# Shaping a minibinder against interleukin-1

The target, interleukin-1 from Chinchilla lanigera (possibly a single domain of the protein): MVWVLSGNVLITFPSSSNVEPVTLAIIACRHTEHCDEEKGNLIYLGIKDKNLSLFCTEIYGKPTLQLKEINIMNLYWENTSQKPFLFFHSVEGCTSAFQSVSYPDWFIATSSVPGQPIFLTQERGLTHCTNFYLYPKN

The starting design, a 76-residue minibinder: GSRKVKEKLTVKDPQGEEREVTKEVDEEDVDKPMFWEVVPAGGENEEKNKKRAEEGFMELVYMLALKKERRQKYQQ

Backbone model:
């Protein structure tokens, strides 16, 4: 399973030669307002070469992961931190986890069902993965 | 080329133990994002994926800690 951009939505999809996985872009936030050493490093998440950033918002009262057409470097250079776009990056074993700053205890997750959106969850159970290996890429 | 500087940082290993690491770093990379392939844990090739991740882990956490510290330093 890899992350694939389909329209303006990140989905989970089986890896194959016909699928182009996204490359995740990460940069640390320069401001300290929302820092929490217990939760990890304060970061922005984007999609390489797409001018898209991940952010968290409520849709019908539920914390929801979405994409916005903005480059993470624009967020990075802002004079104030952009809370809906902020995540805590934590390390668990040799994996990474990403917790929403706006919605404590909500984590980025992938579904085991192909074609489903990448989402936010409070349940770090067996049916969704909230732990990810990150490998350096060009 | 950009100028390289040696930086010593304290980071945590995969077991959570603190380690001091010194590496040469490129000063021009301070304000650049890092790019990552993402693979969910617990999938079909878990043991292979885990071993690959363990081999690169200290580089990952060192670079994250370094870029965060240097960004704060250069924004003063």
């Amino acid at each position: 399973m890899v992350w694939v951009l389909s329209g303006n939505v990140l989905i989970t999809f089986p890896s194959s030669s016909n699928v182009e996985p996204v490359t995740l872009a990460i940069i640390a936030c320069r401001h300290t307002e929302h820092c929490d050493e217990e939760k990890g490093n304060l970061i922005y998440l984007g999609i390489k070469d797409k001018n898209l950033s991940l952010f968290c918002t409520e849709i019908y009262g539920k914390p929801t992961l979405q994409l916005k057409e903005i480059n993470i470097m624009n967020l990075y250079w802002e004079n104030t931190s952009q809370k809906p776009f902020l995540f805590f990056h934590s390390v668990e074993g040799c994996t990474s986890a990403f917790q929403s700053v706006s919605y404590p205890d909500w984590f980025i997750a992938t579904s085991s069902v192909p074609g489903q959106p990448i989402f936010l969850t409070q349940e770090r159970g067996l049916t969704h993965c909230t732990n990810f290996y990150l490998y350096p890429k060009n | 080329g950009s100028r390289k500087v040696k930086e010593k940082l304290t980071v945590k290993d995969p077991q959570g133990e603190e380690r001091e690491v010194t590496k040469e770093v490129d000063e021009e990379d301070v304000d650049k994002p890092m790019f990552w392939e993402v693979v969910p844990a617990g999938g079909e090739n878990e043991e292979k994926n885990k071993k690959r991740a363990e081999e690169g882990f200290m580089e990952l956490v060192y670079m994250l800690a370094l870029k965060k510290e240097r960004r704060q330093k250069y924004q003063q």

The site centers on two target strands, one carrying Leu24 and Ile26 and the other Tyr133 and Tyr135. The binder's third strand, Met34 to Pro40, forms backbone hydrogen bonds with both, while its Phe35, Trp36, Val38 and Pro40 side chains cover a largely hydrophobic surface. The binder loop leading into this strand meets a target helix at Met73, Tyr76 and Trp77. The binder's long helix runs from target Tyr133, past Val91 and His89, toward Arg30.

All structures and binding outcomes here are computed predictions, and none has been checked by experiment. Each round makes a mutation in the current lead, the best design so far, and compares the two.

## The central strand and its flanks

Round 1 makes E46D, near the start of the binder's helix, and predicted affinity is essentially unchanged. Aspartate is a methylene group shorter than glutamate, yet it still lies against target Tyr133 and hydrogen bonds to it. Either length appears to serve, and the starting design remains the current lead.

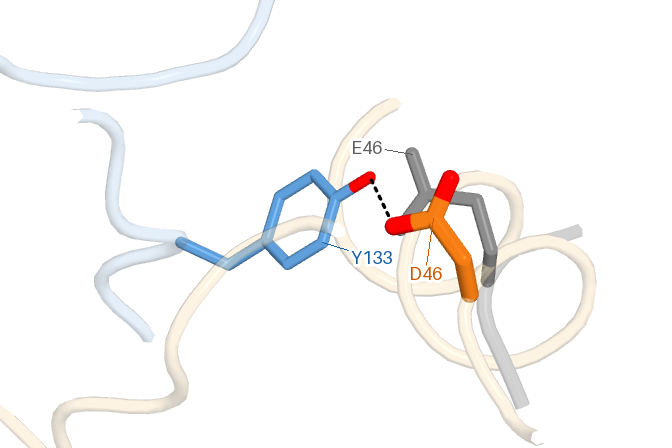
E46D beside target Tyr133, with the old side chain in gray, the new one in orange and the target in blue. The close-ups each come from a single predicted structure, whose polar contacts are dashed; the description keeps to bonds found in a majority of the models.

Round 2 places V38P in the binder's third strand, with little effect on predicted binding. Valine touches target Trp3, Leu24, Phe132 and Leu134, whereas proline reaches only Trp3 and Leu24. Next door, binder Glu37 gains a salt bridge to target Lys137, although binder Arg52 also comes near that positive charge. Gains and losses may cancel, and the mutation is set aside.

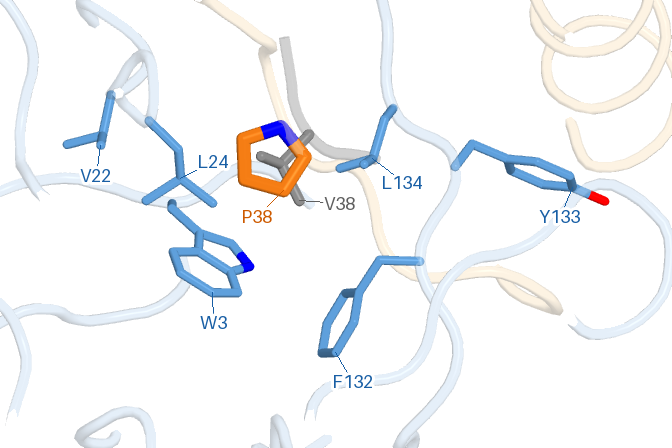
V38P among target Trp3, Leu24, Phe132 and Leu134.

With V38I in round 3, predicted affinity again holds level. Isoleucine is branched and hydrophobic like valine, and it meets the same target residues: Trp3, Leu24, Phe132 and Leu134. The patch seems to accommodate the extra carbon without rewarding it.

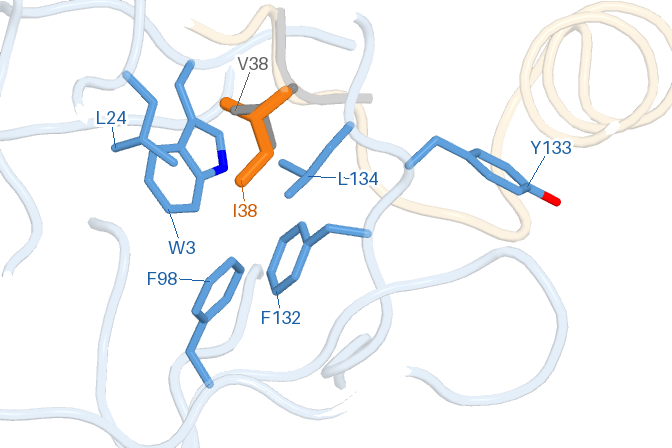
V38I with target Trp3, Leu24, Phe98, Phe132 and Leu134.

Round 4 tries P33W in the loop before the strand, and predicted binding is about the same. Proline rests on target Ile27 and Met73, while the much larger tryptophan meets Pro136 instead. Binder Asp31 loses its hold on target Tyr76 and Trp77, but binder Met34, Leu60 and Leu64 pick up contacts. The design apparently trades one set of interactions for another of similar worth.

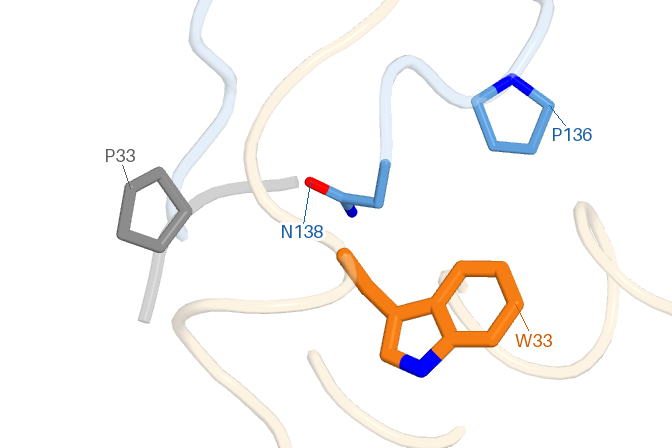
P33W near target Pro136 and Asn138, with the old binder overlaid on the new pose.

## The far end of the helix

Q75N, in round 5, leaves predicted affinity about where it was. Near the binder's C-terminus, glutamine only grazes target Arg30. The shorter asparagine settles against that residue and hydrogen bonds to its backbone, but these added contacts bring no clear advantage, and the starting design stays.

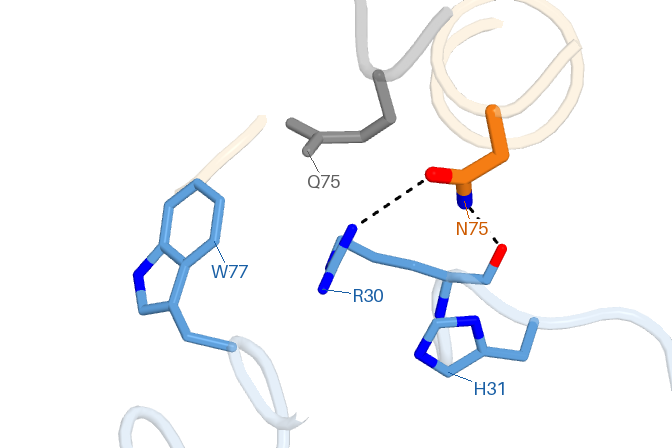
Q75N with target Arg30, His31 and Trp77.

Round 6 makes K67Q, and predicted affinity rises. Lysine at this helix position has no lasting partner on the target. Glutamine lies against target Ala28 and hydrogen bonds to its backbone, a role that suits a neutral amide able to both donate and accept. Binder Ala53 also gains contact with target Tyr135, and binder Leu60 with target His89 and Leu134, suggesting a better-seated helix. The K67Q design becomes the current lead.

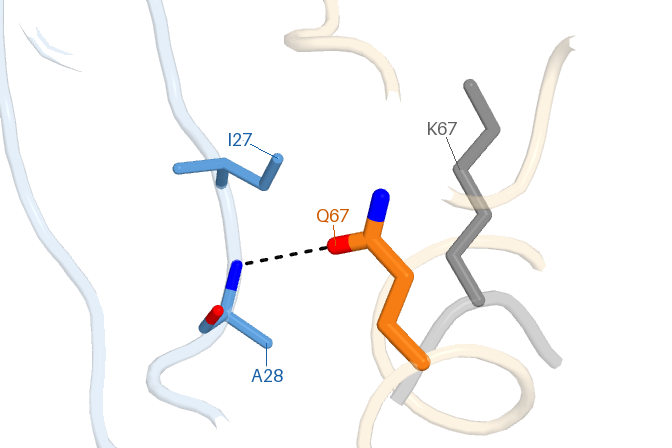
K67Q beside target Ile27 and Ala28.

In round 7, Q75L weakens predicted binding. In the current lead, binder Gln75 hydrogen bonds to the backbone of target Arg30, which leucine's hydrocarbon side chain cannot do. Binder Arg71 also loses contact with target Thr32 and Cys35. Since asparagine was tolerated earlier, this position seems to prefer a polar amide, and glutamine is kept.

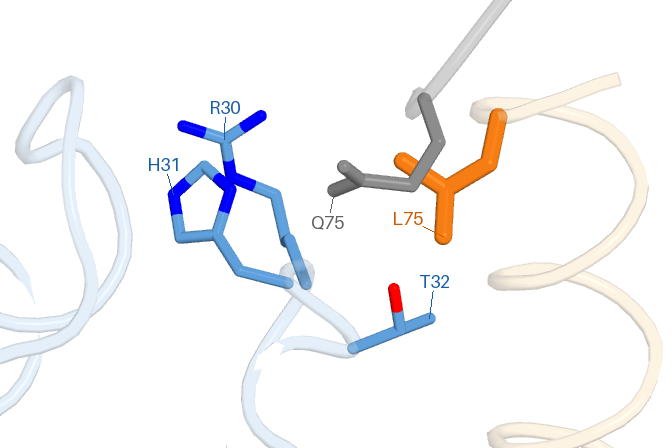
Q75L near target Arg30, His31 and Thr32.

## The strand beside target Lys48

Round 8 introduces F35E, and predicted affinity falls. Phenylalanine spans target Thr23, Ala25, Lys48 and Lys137. Glutamate keeps the backbone hydrogen bond to Lys137 and forms a salt bridge with Lys48, but gives up the packing against Ala25 and Lys137. Farther away, the hydrogen bond from binder Gln67 disappears. A surface ion pair, which must compete with water, is probably poor payment for the lost nonpolar coverage.

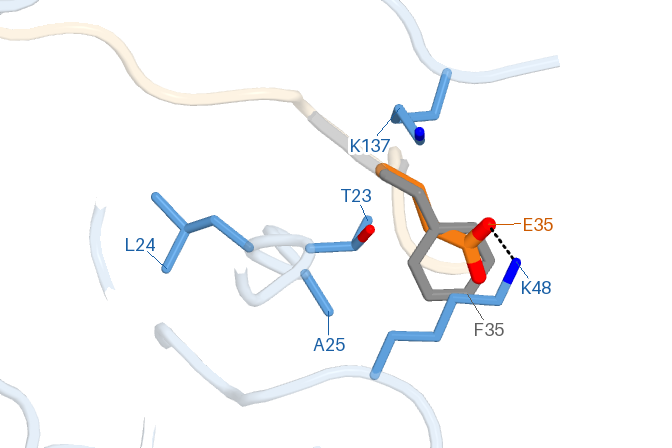
F35E among target Thr23, Ala25, Lys48 and Lys137.

## Along the helix

E59D, in round 9, makes no appreciable difference to predicted binding. Binder Glu59 only brushes target Pro136, and the shorter aspartate has no consistent contact at all. With the charge conserved, there seems to be little to lose at this edge of the interface.

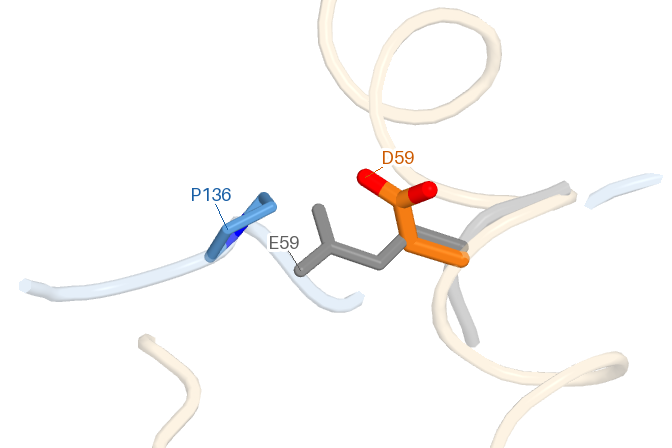
E59D near target Pro136.

Round 10 tests K68I, and predicted affinity stays level. Binder Lys68 forms a salt bridge with the target's Glu37; isoleucine gives that up and leans on target Ala28 and Asn41. Packing plausibly compensates for the lost charge pair. The current lead still carries K67Q alone.

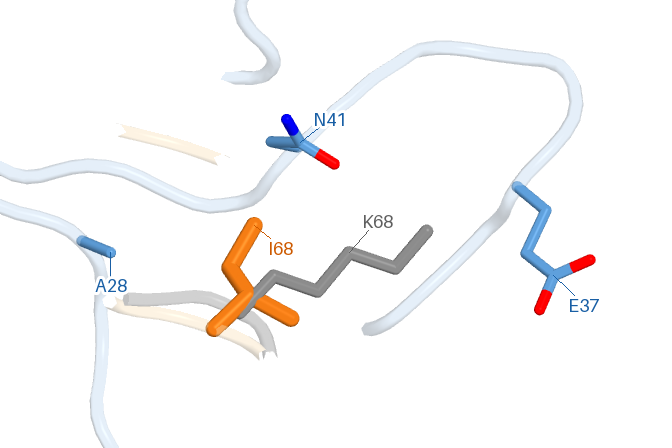
K68I with target Ala28, Glu37 and Asn41.

## From the loop into the strand

Round 11 makes D31V, and predicted binding is weaker. Binder Asp31 hydrogen bonds to target Tyr76 and touches both Tyr76 and Trp77. Valine, with no polar side-chain atoms, retains only the packing against Tyr76. Although this target surface is aromatic, it appears to favor a partner that can also hydrogen bond.

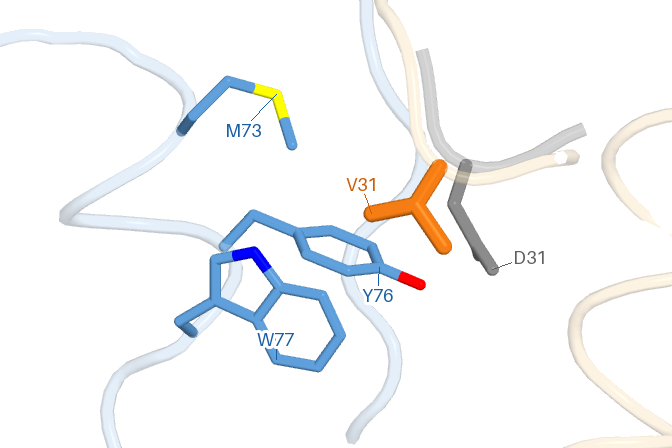
D31V facing target Met73, Tyr76 and Trp77.

With K32V in round 12, predicted affinity falls. Lysine and valine both merely skim target Ile27, so the direct contacts do not explain the result. Binder Pro33, Leu60 and Arg71 lose some packing, which could mean that a β-branched residue alters the loop and shifts the binder. Neither this loop mutation nor the last is retained.

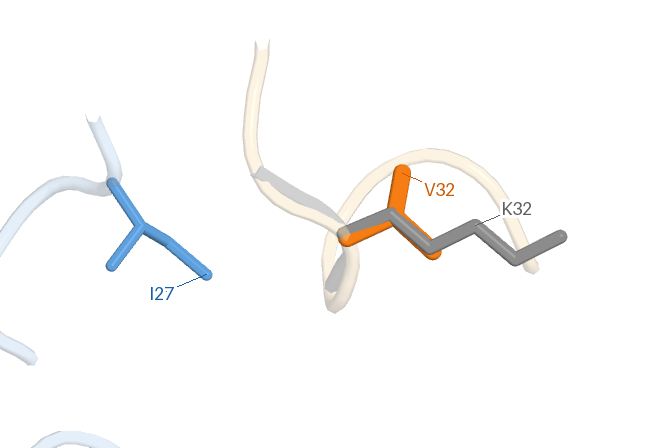
K32V beside target Ile27.

Round 13 returns to V38P, now alongside K67Q, and predicted binding is stronger. As before, proline keeps target Trp3 and Leu24 while releasing Phe132 and Leu134. Binder Glu37 again gains contact with target Pro21 and a salt bridge to Lys137, with binder Arg52 close to that lysine. This time binder Phe35 stays in touch with target Thr23.

Proline restricts the backbone, which might pay off once Gln67 anchors the helix, but the contacts are too similar to those of round 2 to settle the matter. V38P/K67Q becomes the current lead.

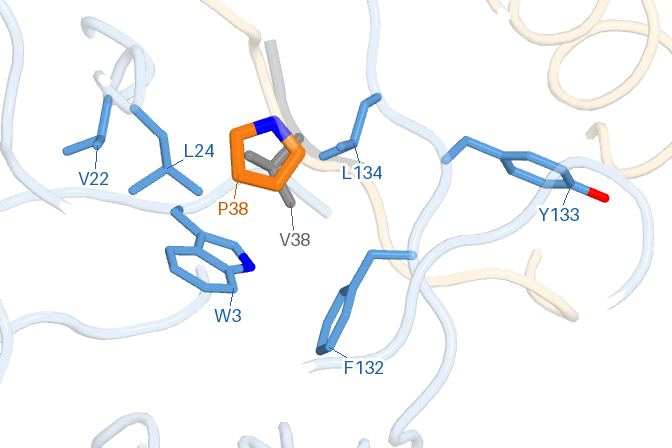
V38P in the K67Q background, with target Trp3, Leu24, Phe132 and Leu134.

## Helix and strand together

In round 14, M63L lowers predicted affinity. Neither side chain has a stable contact with the target, yet binder Asn49 loses a hydrogen bond to target Tyr135, and binder Leu64 and Lys68 lose interactions with target Asn41. The effect is presumably indirect: branched leucine may position the helix differently from flexible methionine.

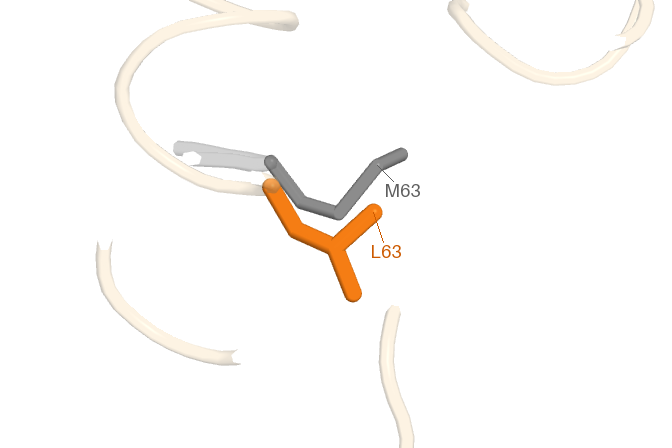
M63L on the binder, with no target residue near enough to draw.

Round 15 brings F35M, and predicted binding is comparable to that of the current lead. Methionine lets go of target Thr23 but still covers Ala25, Lys48 and Lys137, and the backbone hydrogen bond survives. Set beside glutamate in round 8, this suggests that the position needs a sizeable nonpolar side chain, though not necessarily a ring. Binder Phe35 stays.

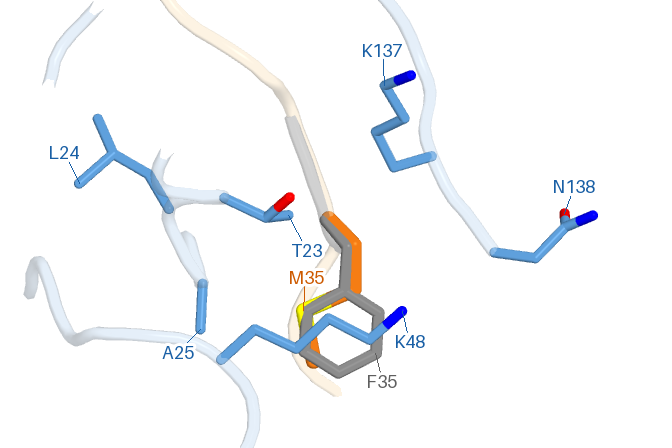
F35M among target Thr23, Ala25, Lys48 and Lys137.

M58D, in round 16, gives weaker predicted binding. Neither residue engages the target persistently. Elsewhere, binder Tyr74 loses target Arg30 and binder Pro14 gains target Gly93, changes that offer no clear explanation. Aspartate is generally unfavorable in the middle of a helix, so the cost may lie in the binder's own fold.

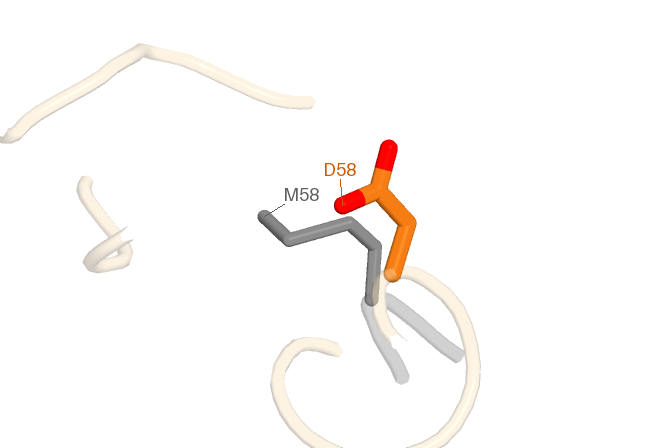
M58D on the binder, with no target residue within drawing range.

Round 17 makes Q67F, and predicted affinity drops. Phenylalanine still touches target Ala28 but cannot reproduce glutamine's hydrogen bond to its backbone. Binder Asn49 also loses a hydrogen bond to target Tyr135, and binder Arg71 its packing with target Arg30. Glutamine outperforms both lysine and phenylalanine here, which points to the amide's bond as the useful feature.

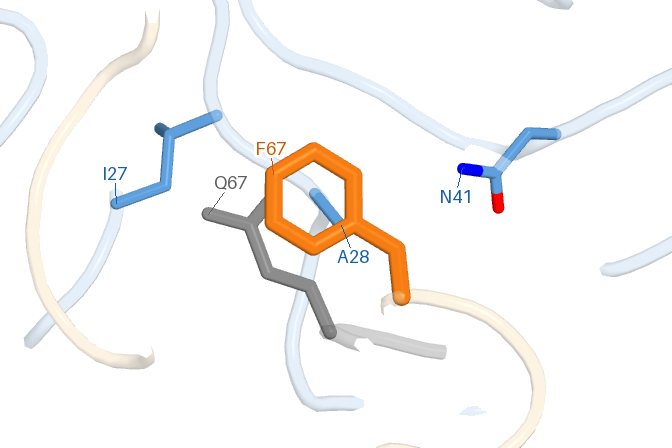
Q67F with target Ile27, Ala28 and Asn41.

After E37H in round 18, predicted binding is much the same. Histidine forfeits the salt bridge between binder Glu37 and target Lys137, but hydrogen bonds to the backbone of target Val22 and rests against Tyr135. The strand pairing holds, although binder Asn49 loses its hydrogen bonds to target Tyr135. The salt bridge thus appears replaceable, but with no gain from histidine, glutamate stays.

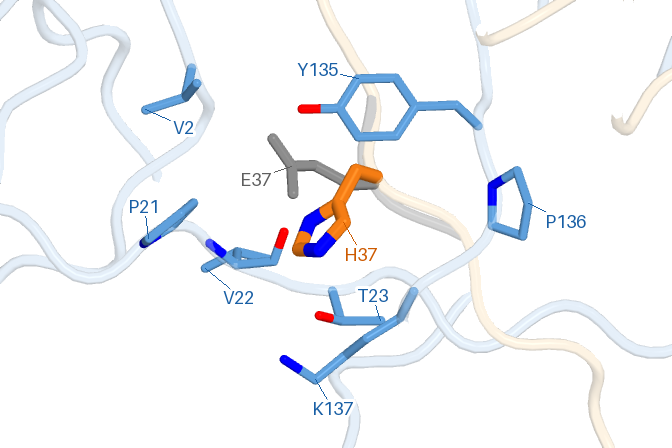
E37H among target Pro21, Val22, Tyr135 and Lys137.

Round 19 reverses a charge with E59K, and predicted affinity is effectively unchanged. Neither side chain maintains contact with the target. Together with E59D, this suggests that the interface is largely indifferent to the charge at this position.

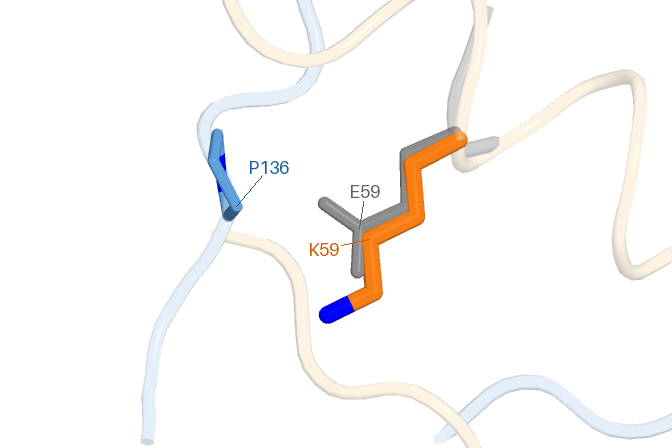
E59K near target Pro136.

## The whole interface

The best design overall is V38P/K67Q, from round 13. Its predicted binding is far stronger than that of the starting design, and its interface is modelled with confidence.

Its sequence is: GSRKVKEKLTVKDPQGEEREVTKEVDEEDVDKPMFWEPVPAGGENEEKNKKRAEEGFMELVYMLALQKERRQKYQQ

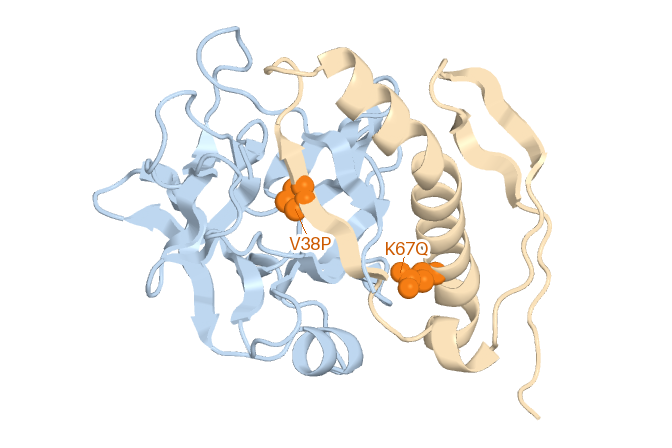
The final complex, with the target in pale blue, the binder in pale orange and the side chains from V38P/K67Q as orange spheres.

## What this target wants from a binder

The predictions favor a strand whose backbone pairs with target Leu24 and Ile26 on one side and Tyr133, Tyr135 and Lys137 on the other. Binder position 35 does best with a large nonpolar residue, phenylalanine or methionine, while position 37 accepts glutamate or histidine. Position 38 takes valine, isoleucine or proline against target Trp3 and Leu24, with proline beating valine only alongside Gln67. Binder Trp36 and Pro40 also cover hydrophobic surface, though neither was varied.

Around that strand, the predictions favor polar side chains that hydrogen bond. On the binder these are glutamine at 67 for the backbone of target Ala28, aspartate at 31 for target Tyr76, either acidic residue at 46 for target Tyr133, and an amide at 75. Binder position 59 tolerates either charge, and 68 either lysine or isoleucine.

The binder changes to avoid, by these predictions, are hydrophobic replacements for the polar groups at 31, 67 and 75, and glutamate at 35 even though it offers a salt bridge. Binder Lys32, Met58 and Met63 are also worth preserving: they have little or no contact with the target, yet the replacement tried at each weakens predicted binding.